# Mutating a minibinder against a Dysgonomonas ADP-ribosylglycohydrolase family protein

The starting design was a 66-residue minibinder that could not be placed on its target with any certainty. That target was an ADP-ribosylglycohydrolase family protein, possibly a single domain of it, from an unclassified Dysgonomonas. All structures and binding effects described here were computed and would need experiments to confirm them.

Target sequence: MASCVIITYIVHRHLANQVVLKSDILSIANEYNSRTTEYIELAYQNNINALALDEYGKIGYTLKTLSAALWAYNYSSDFYSGIRTIIEKGGDADTNGAVTGALLGLKFGLNSIPKSLIKNLVGNDILVNKINSFIALQ

Starting binder: FDFSDDDGNFRSLVAALLALRSISSDDDDPSDDLVEFVQDAYRAARESDRFDDKAREFFDLLMEII

This is the structural model for those sequences.
């Protein structure tokens, strides 16, 4: 629950043209438990190995996904290198990579996404139609 | 949220959706852990007073894509 609320907060701040604040994230984390706070602090240290992403248990996997995505959001220089760094650390790499990709896409923008990844998306007519319908709702 | 006045936010939303879908669709089936995470995020967005309707719309679309 805590991990999902924090990720949703980040998305909401970006959609509102507002800065993501560590103090807000910590305030949210303090509503849940000290373990959530620990994962947030790790995500704000430029030491990815401290996240221990290759160590996963049934209880901590959403907190590890949160720390991976937030770390990449904080420290990545570009979309692809950030994704690759997270995936290379193992663990639940598919989930960590996907959530990280959402945050890095928000941070770096559409033009930062490798065309090979977008090429697969463009070939999916159902997905493209869903996105176009969402755009048209403006 | 006013999509007409904020091309940057709208483009960031599209970029996030494209990035998530592109990574998750290597074999067209997202993992069970990713689906559970997105379902939990959708529930959090609907149950929390912290978020407005725009955050809920994003997660509604994400649920349709995944």
């Amino acid at each position: 629950m805590a991990s999902c609320v924090i990720i949703t907060y980040i998305v909401h701040r970006h959609l509102a043209n507002q800065v993501v604040l560590k103090s807000d994230i910590l305030s949210i984390a303090n509503e849940y438990n000290s373990r959530t706070t620990e994962y947030i602090e790790l995500a704000y240290q430029n030491n990815i190995n401290a996240l221990a992403l290759d160590e996963y248990g049934k209880i901590g996997y959403t907190l590890k996904t949160l720390s991976a995505a937030l770390w990449a959001y904080n420290y990545s220089s570009d979309f692809y290198s950030g994704i690759r760094t997270i995936i290379e650390k193992g663990g639940d790499a598919d989930t960590n990579g996907a959530v990280t990709g959402a945050l890095l896409g928000l941070k770096f923008g559409l033009n930062s996404i490798p065309k090979s990844l977008i090429k697969n998306l463009v070939g999916n007519d159902i997905l493209v139609n869903k996105i176009n319908s969402f755009i048209a709702l403006q | 949220f006013d999509f007409s006045d904020d091309d940057g936010n709208f483009r960031s939303l599209v970029a996030a959706l494209l990035a998530l879908r592109s990574i998750s669709s290597d074999d067209d089936d997202p993992s069970d852990d990713l689906v559970e995470f997105v379902q939990d995020a959708y529930r959090a967005a609907r149950e929390s007073d912290r978020f407005d309707d725009k955050a809920r719309e994003f997660f509604d679309l994400l649920m349709e894509i995944i």

Each candidate was made from the running best and compared with it. Mutations always refer to the binder.

## Alanine in place of Leu13

With alanine in place of Leu13, in the first helix, predicted binding was improved. The binder now had a defined position, with Ala13 against the target's Phe134. The smaller side chain may have let the helix approach more closely. This candidate became the running best.

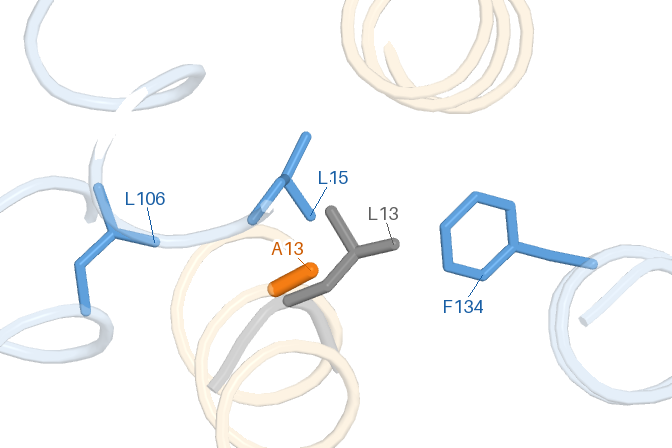
Alanine in place of Leu13 near the target's Leu15, Leu106 and Phe134, with the old side chain gray, the new one orange and target residues blue. The close-ups each come from a single predicted structure, whose polar contacts are dashed; the text counts only contacts that most of the models share.

## Glutamine in place of Phe1

Glutamine in place of Phe1, at the binder's N-terminus, came out ahead in the prediction and was kept. The phenylalanine had rested on the target's Val122 and Ile131, whereas the glutamine found no lasting partner. Losing a hydrophobic contact does not explain the gain.

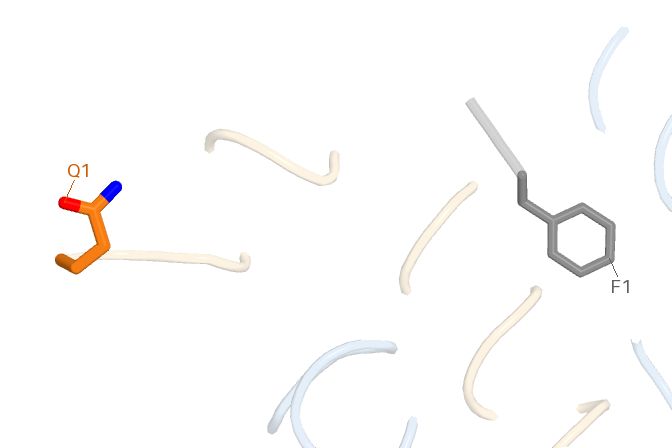
Glutamine in place of Phe1, with the old binder laid onto the new pose and no target residue close enough to draw.

## Glutamine in place of Arg21, leucine in place of Ala55

Glutamine in place of Arg21, combined with leucine in place of Ala55, underperformed badly in silico and was discarded. Arg21 in the first helix had lain against the target's Leu121, and Ala55 in the third against its His12. Afterwards the binder's placement was uncertain. Either the loss of arginine's long aliphatic stem or crowding by leucine could have been responsible.

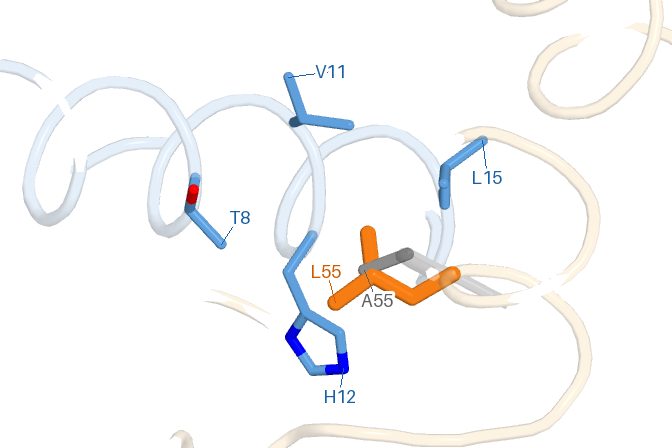
Leucine in place of Ala55, with the target's Thr8, Val11, His12 and Leu15.

## Phenylalanine in place of Ala13, glutamate in place of Asp52

Phenylalanine in place of Ala13 and glutamate in place of Asp52 were together predicted to be strongly deleterious. Ala13 had met the target's Phe134, while Asp52, in a loop, had only grazed its His12. The candidate had no reliable binding position and was dropped. Position 13 may have lacked room for a ring, as it seemingly had for leucine, although the glutamate could also have contributed.

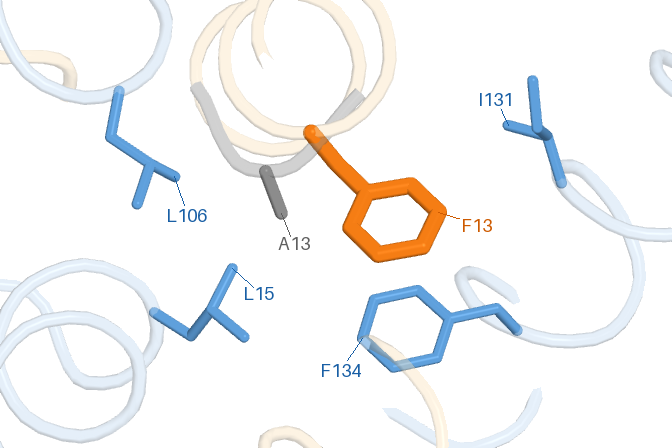
Phenylalanine in place of Ala13, with the target's Leu15, Leu106, Ile131 and Phe134.

## Methionine in place of Phe10, alanine in place of Arg50

Predicted binding was sharply reduced by methionine in place of Phe10 together with alanine in place of Arg50, and neither was kept. Both were loop positions: Phe10 had touched the target's Gln138, and Arg50 had formed a salt bridge with its Glu31. The binder no longer docked convincingly. Removing the charge pair was a plausible cause, but was not tested alone.

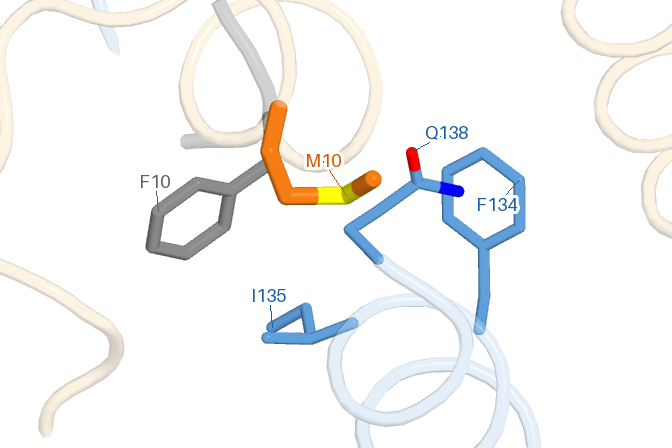
Methionine in place of Phe10, with the target's Phe134, Ile135 and Gln138.

## Arginine in place of Ser4, aspartate in place of Glu64

The candidate with arginine in place of Ser4 and aspartate in place of Glu64 outperformed the running best in silico and replaced it. Ser4, in the opening loop, had made no consistent contact, but the longer arginine hydrogen-bonded to the backbone of the target's Val122. In the third helix, Asp64 preserved the salt bridge to the target's Lys130 and also nestled against that residue. Either change might account for the gain.

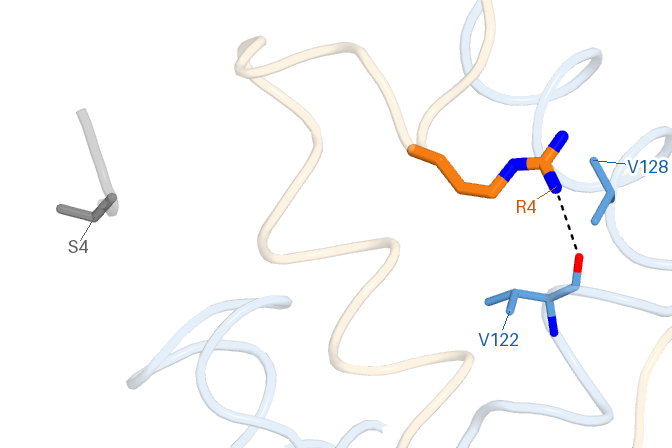
Arginine in place of Ser4 near the target's Val122 and Val128, with the old binder laid onto the new pose.

## Leucine in place of Ala41

Leucine in place of Ala41, in the second helix, was expected to hurt binding and was set aside. The alanine's backbone hydrogen bond to the target's Thr8 gave way to side-chain packing against its Cys4 and Ile7. Elsewhere, binder Asn9 and Ser12 gained contacts, but Leu18 left the target's Leu121 and Ser31 lost its hydrogen bond to the target's Thr95. The added bulk appeared to shift the binder.

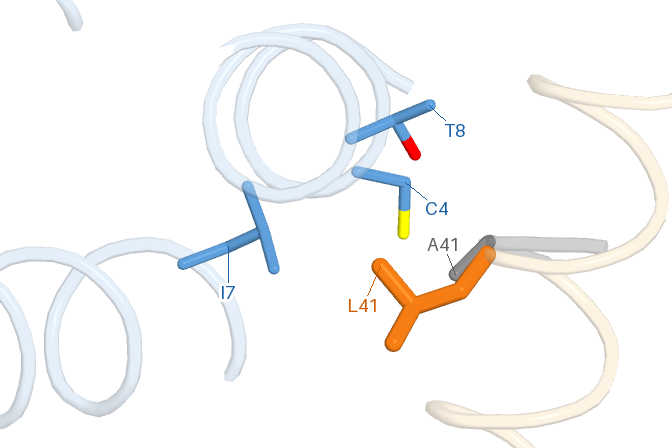
Leucine in place of Ala41, with the target's Cys4, Ile7 and Thr8.

## Glutamate in place of Phe37, alanine in place of Arg50

Glutamate in place of Phe37, paired with alanine in place of Arg50, came out far behind in the prediction and was rejected. From the second helix, Phe37 had filled a site lined by the target's Ser3, Cys4, Ile7, Thr62, Thr65 and Val99. Arg50 had contacted the target's Val5 and Glu31. No dependable arrangement of the complex remained. Burying a carboxylate in such an uncharged site would be costly, though the lost salt bridge may have mattered too.

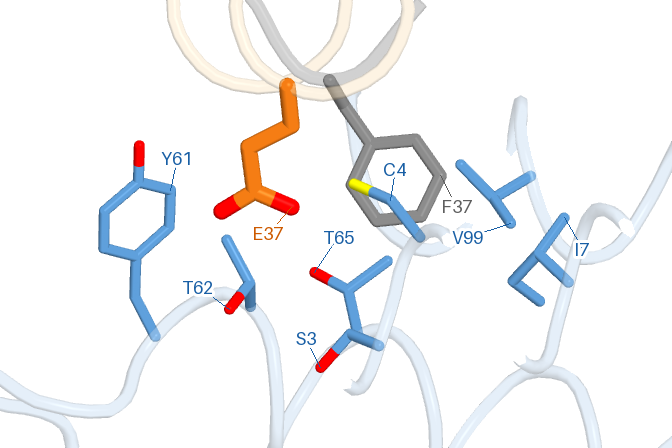
Glutamate in place of Phe37 among the target's Cys4, Ile7, Thr62, Thr65 and Val99, with the variant laid onto the earlier design's pose.

## Arginine in place of Ser22

Arginine in place of Ser22 was predicted to be highly deleterious and was not retained. Both residues lay against the target's Leu117. However, along the same helix, Val14, Leu18 and Arg21 lost contact with the target's Ile135, Ile131 and Leu121, respectively, despite distant gains at binder Arg50 and Asp52. The large, charged side chain probably pushed the first helix away from this hydrophobic surface.

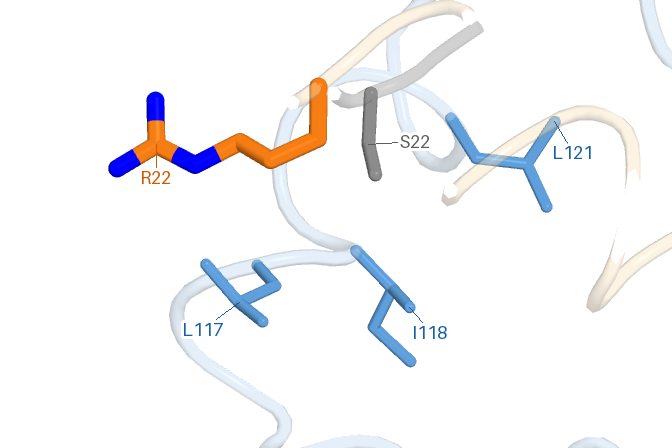
Arginine in place of Ser22, with the target's Leu117, Ile118 and Leu121.

## Tyrosine in place of Phe3, serine in place of Asp64

With tyrosine in place of Phe3 and serine in place of Asp64, predicted binding was greatly reduced, so the running best stood. Phe3 had sat among the target's Leu110, Val122, Val128, Ile131 and Ile135, with a backbone hydrogen bond to its Asn132. Tyrosine held no stable contact, perhaps because its hydroxyl suited this greasy patch poorly. Ser64 traded the salt bridge to the target's Lys130 for a backbone hydrogen bond. Either loss could have outweighed new contacts at binder Asn9 and Asp52.

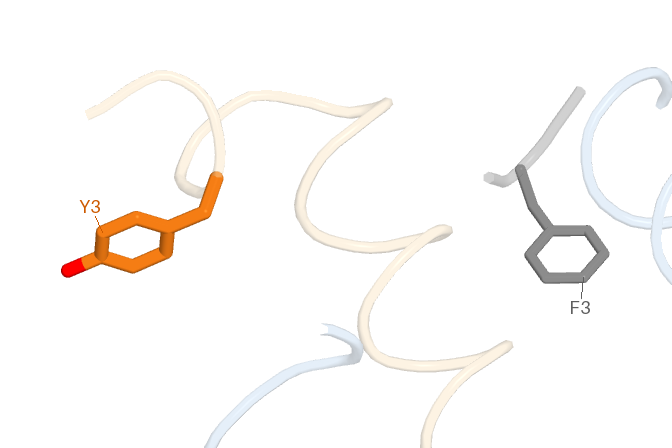
Tyrosine in place of Phe3, with the old binder laid onto the new pose and no target residue near enough to draw.

## Phenylalanine in place of Ile23

Phenylalanine in place of Ile23 was predicted to be neutral and was not adopted. The ring kept this first-helix position against the target's Ile83, Gly97 and Ala98 and also reached its Ile87, while binder Arg4 met the target's Ile135. The site apparently accepted a larger hydrophobic group without rewarding it.

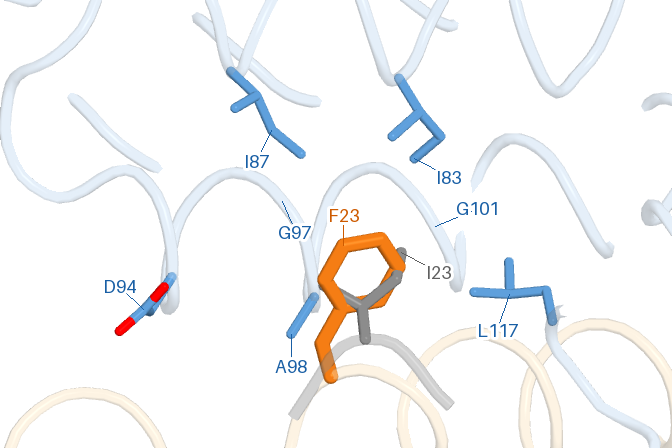
Phenylalanine in place of Ile23, with the target's Ile83, Ile87, Gly97 and Ala98.

## Glycine in place of Ile65

Glycine in place of Ile65 was expected to hurt binding severely and was discarded. Ile65, at the end of the third helix, had leaned on the target's Leu127, and without it the binder's position became unclear. Glycine offers no side chain for packing and may also have frayed the helix.

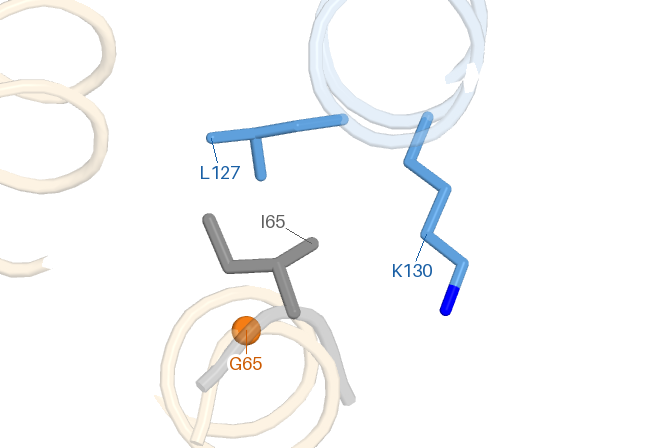
Glycine in place of Ile65, with the target's Leu127 and Lys130.

## Aspartate in place of Phe10, serine in place of Val14

Aspartate in place of Phe10, together with serine in place of Val14, was predicted to be beneficial and gave a new running best. Asp10 gave up the phenylalanine's contacts with the target's Leu15 and Gln138. Val14 had pressed against the target's Ile131 and Ile135, whereas serine only brushed these and its Leu110. Meanwhile, binder Leu17 reached the target's Ile131, and Gln1 settled on its Val122 and Val128. Reduced bulk may have let the first helix reseat, though neither mutation could be credited alone.

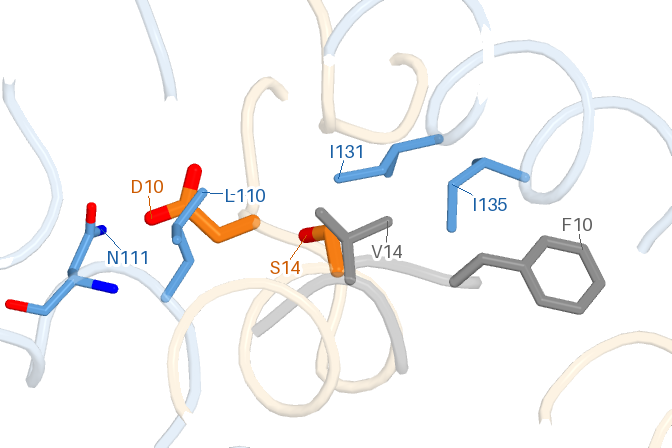
Aspartate in place of Phe10 and serine in place of Val14 near the target's Leu110, Ile131 and Ile135, with the old binder laid onto the new pose.

## Alanine in place of Asp2, tyrosine in place of Leu61

Alanine in place of Asp2, combined with tyrosine in place of Leu61, fell far behind in the prediction and was dropped. Asp2 had only skimmed the target's Asn132, but Leu61, in the third helix, had fitted against its Lys130, Ile131 and Phe134. The candidate could not be positioned reliably. Crowding by tyrosine seemed the likelier cause, although it was not isolated.

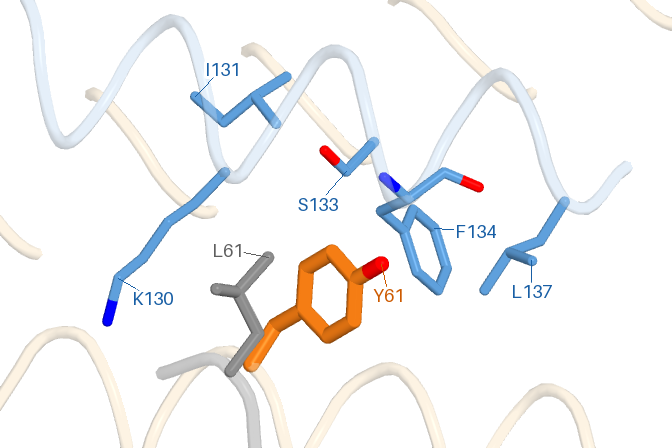
Tyrosine in place of Leu61, with the target's Lys130, Ile131 and Phe134.

## Leucine in place of Ala41, with Asp10 and Ser14 present

In this background, leucine in place of Ala41 left predicted binding essentially unchanged and was not kept. It again exchanged the backbone hydrogen bond to the target's Thr8 for packing against Cys4 and Ile7, while binder Ser31 and Asp33 lost hold of the target's Thr95. Gains and losses may have roughly cancelled this time.

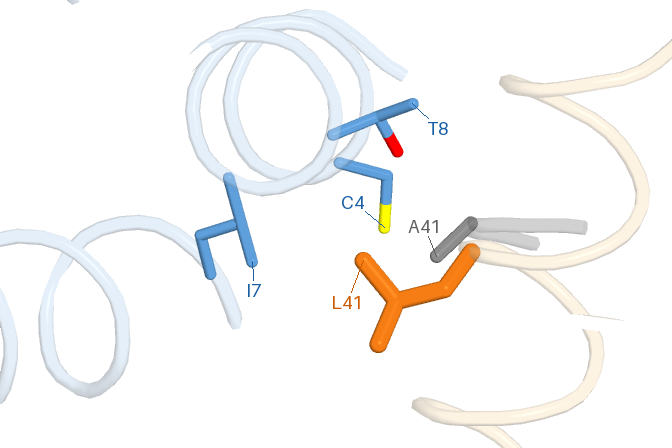
Leucine in place of Ala41 in the updated binder, with the target's Cys4, Ile7 and Thr8.

## Valine in place of Ala41, methionine in place of Arg50

Valine in place of Ala41, with methionine in place of Arg50, underperformed in silico, leaving the running best as it was. Like leucine, valine met the target's Cys4 and Ile7 at the expense of the Thr8 hydrogen bond. Met50 moved from the target's Val5, Ile28 and Glu31 to its Thr8, Tyr9 and His12, forfeiting the salt bridge. Binder Asp10, Ala13 and Ser14 gained contacts, but Leu17, Ser31 and Asp33 lost theirs. Since leucine at position 41 had been neutral here, suspicion fell on the missing arginine, although valine was never tried alone.

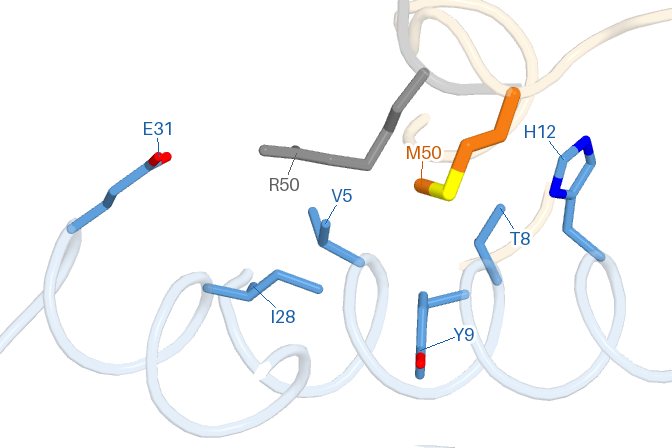
Methionine in place of Arg50, with the target's Val5, Thr8, Tyr9, His12, Ile28 and Glu31.

## The resulting design

The best design overall carried Gln1, Arg4, Asp10, Ala13, Ser14 and Asp64. It far outperformed the start in silico, and its interface was predicted with confidence.

Final binder: QDFRDDDGNDRSASAALLALRSISSDDDDPSDDLVEFVQDAYRAARESDRFDDKAREFFDLLMDII

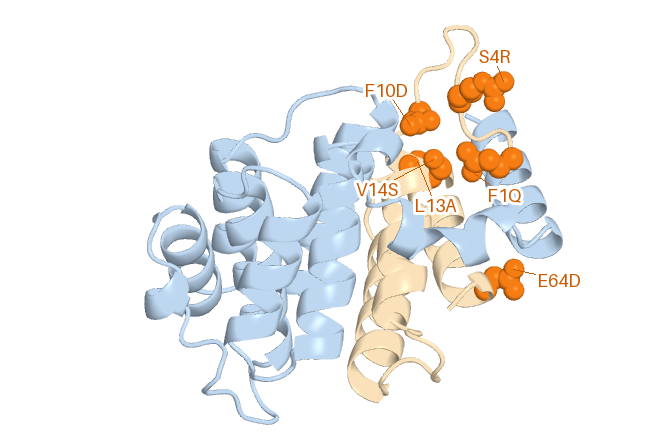
The whole final complex, with the target pale blue, the binder pale orange and side chains that differ from the start as orange spheres.

## What this target wants from a binder

The predictions favored a largely hydrophobic interface. In the first helix, binder Ala15 to Ile23 covered a surface including the target's Ala98, Ala102, Leu106, Leu121 and Ile131. Phe37 filled the site by the target's Ile7 and Val99, and Phe3 the patch around its Leu110 and Val128. Phe51, Phe58 and Phe59 lay along the target's N-terminal helix, while aliphatic Leu61 and Ile65 met its Phe134 and Leu127.

Small side chains were favored at binder positions 13 and 22, as was the pairing of Asp10 with Ser14. Extra bulk at 23 or 41 brought no predicted benefit. The favored designs also kept Arg50 opposite the target's Glu31 and an acidic residue at 64 opposite its Lys130.

The predictions argued most directly against leucine at 13, arginine at 22 and glycine at 65. On the weaker evidence of paired mutations, they also discouraged a charge at 37, tyrosine at 3 or 61, and removal of either salt bridge.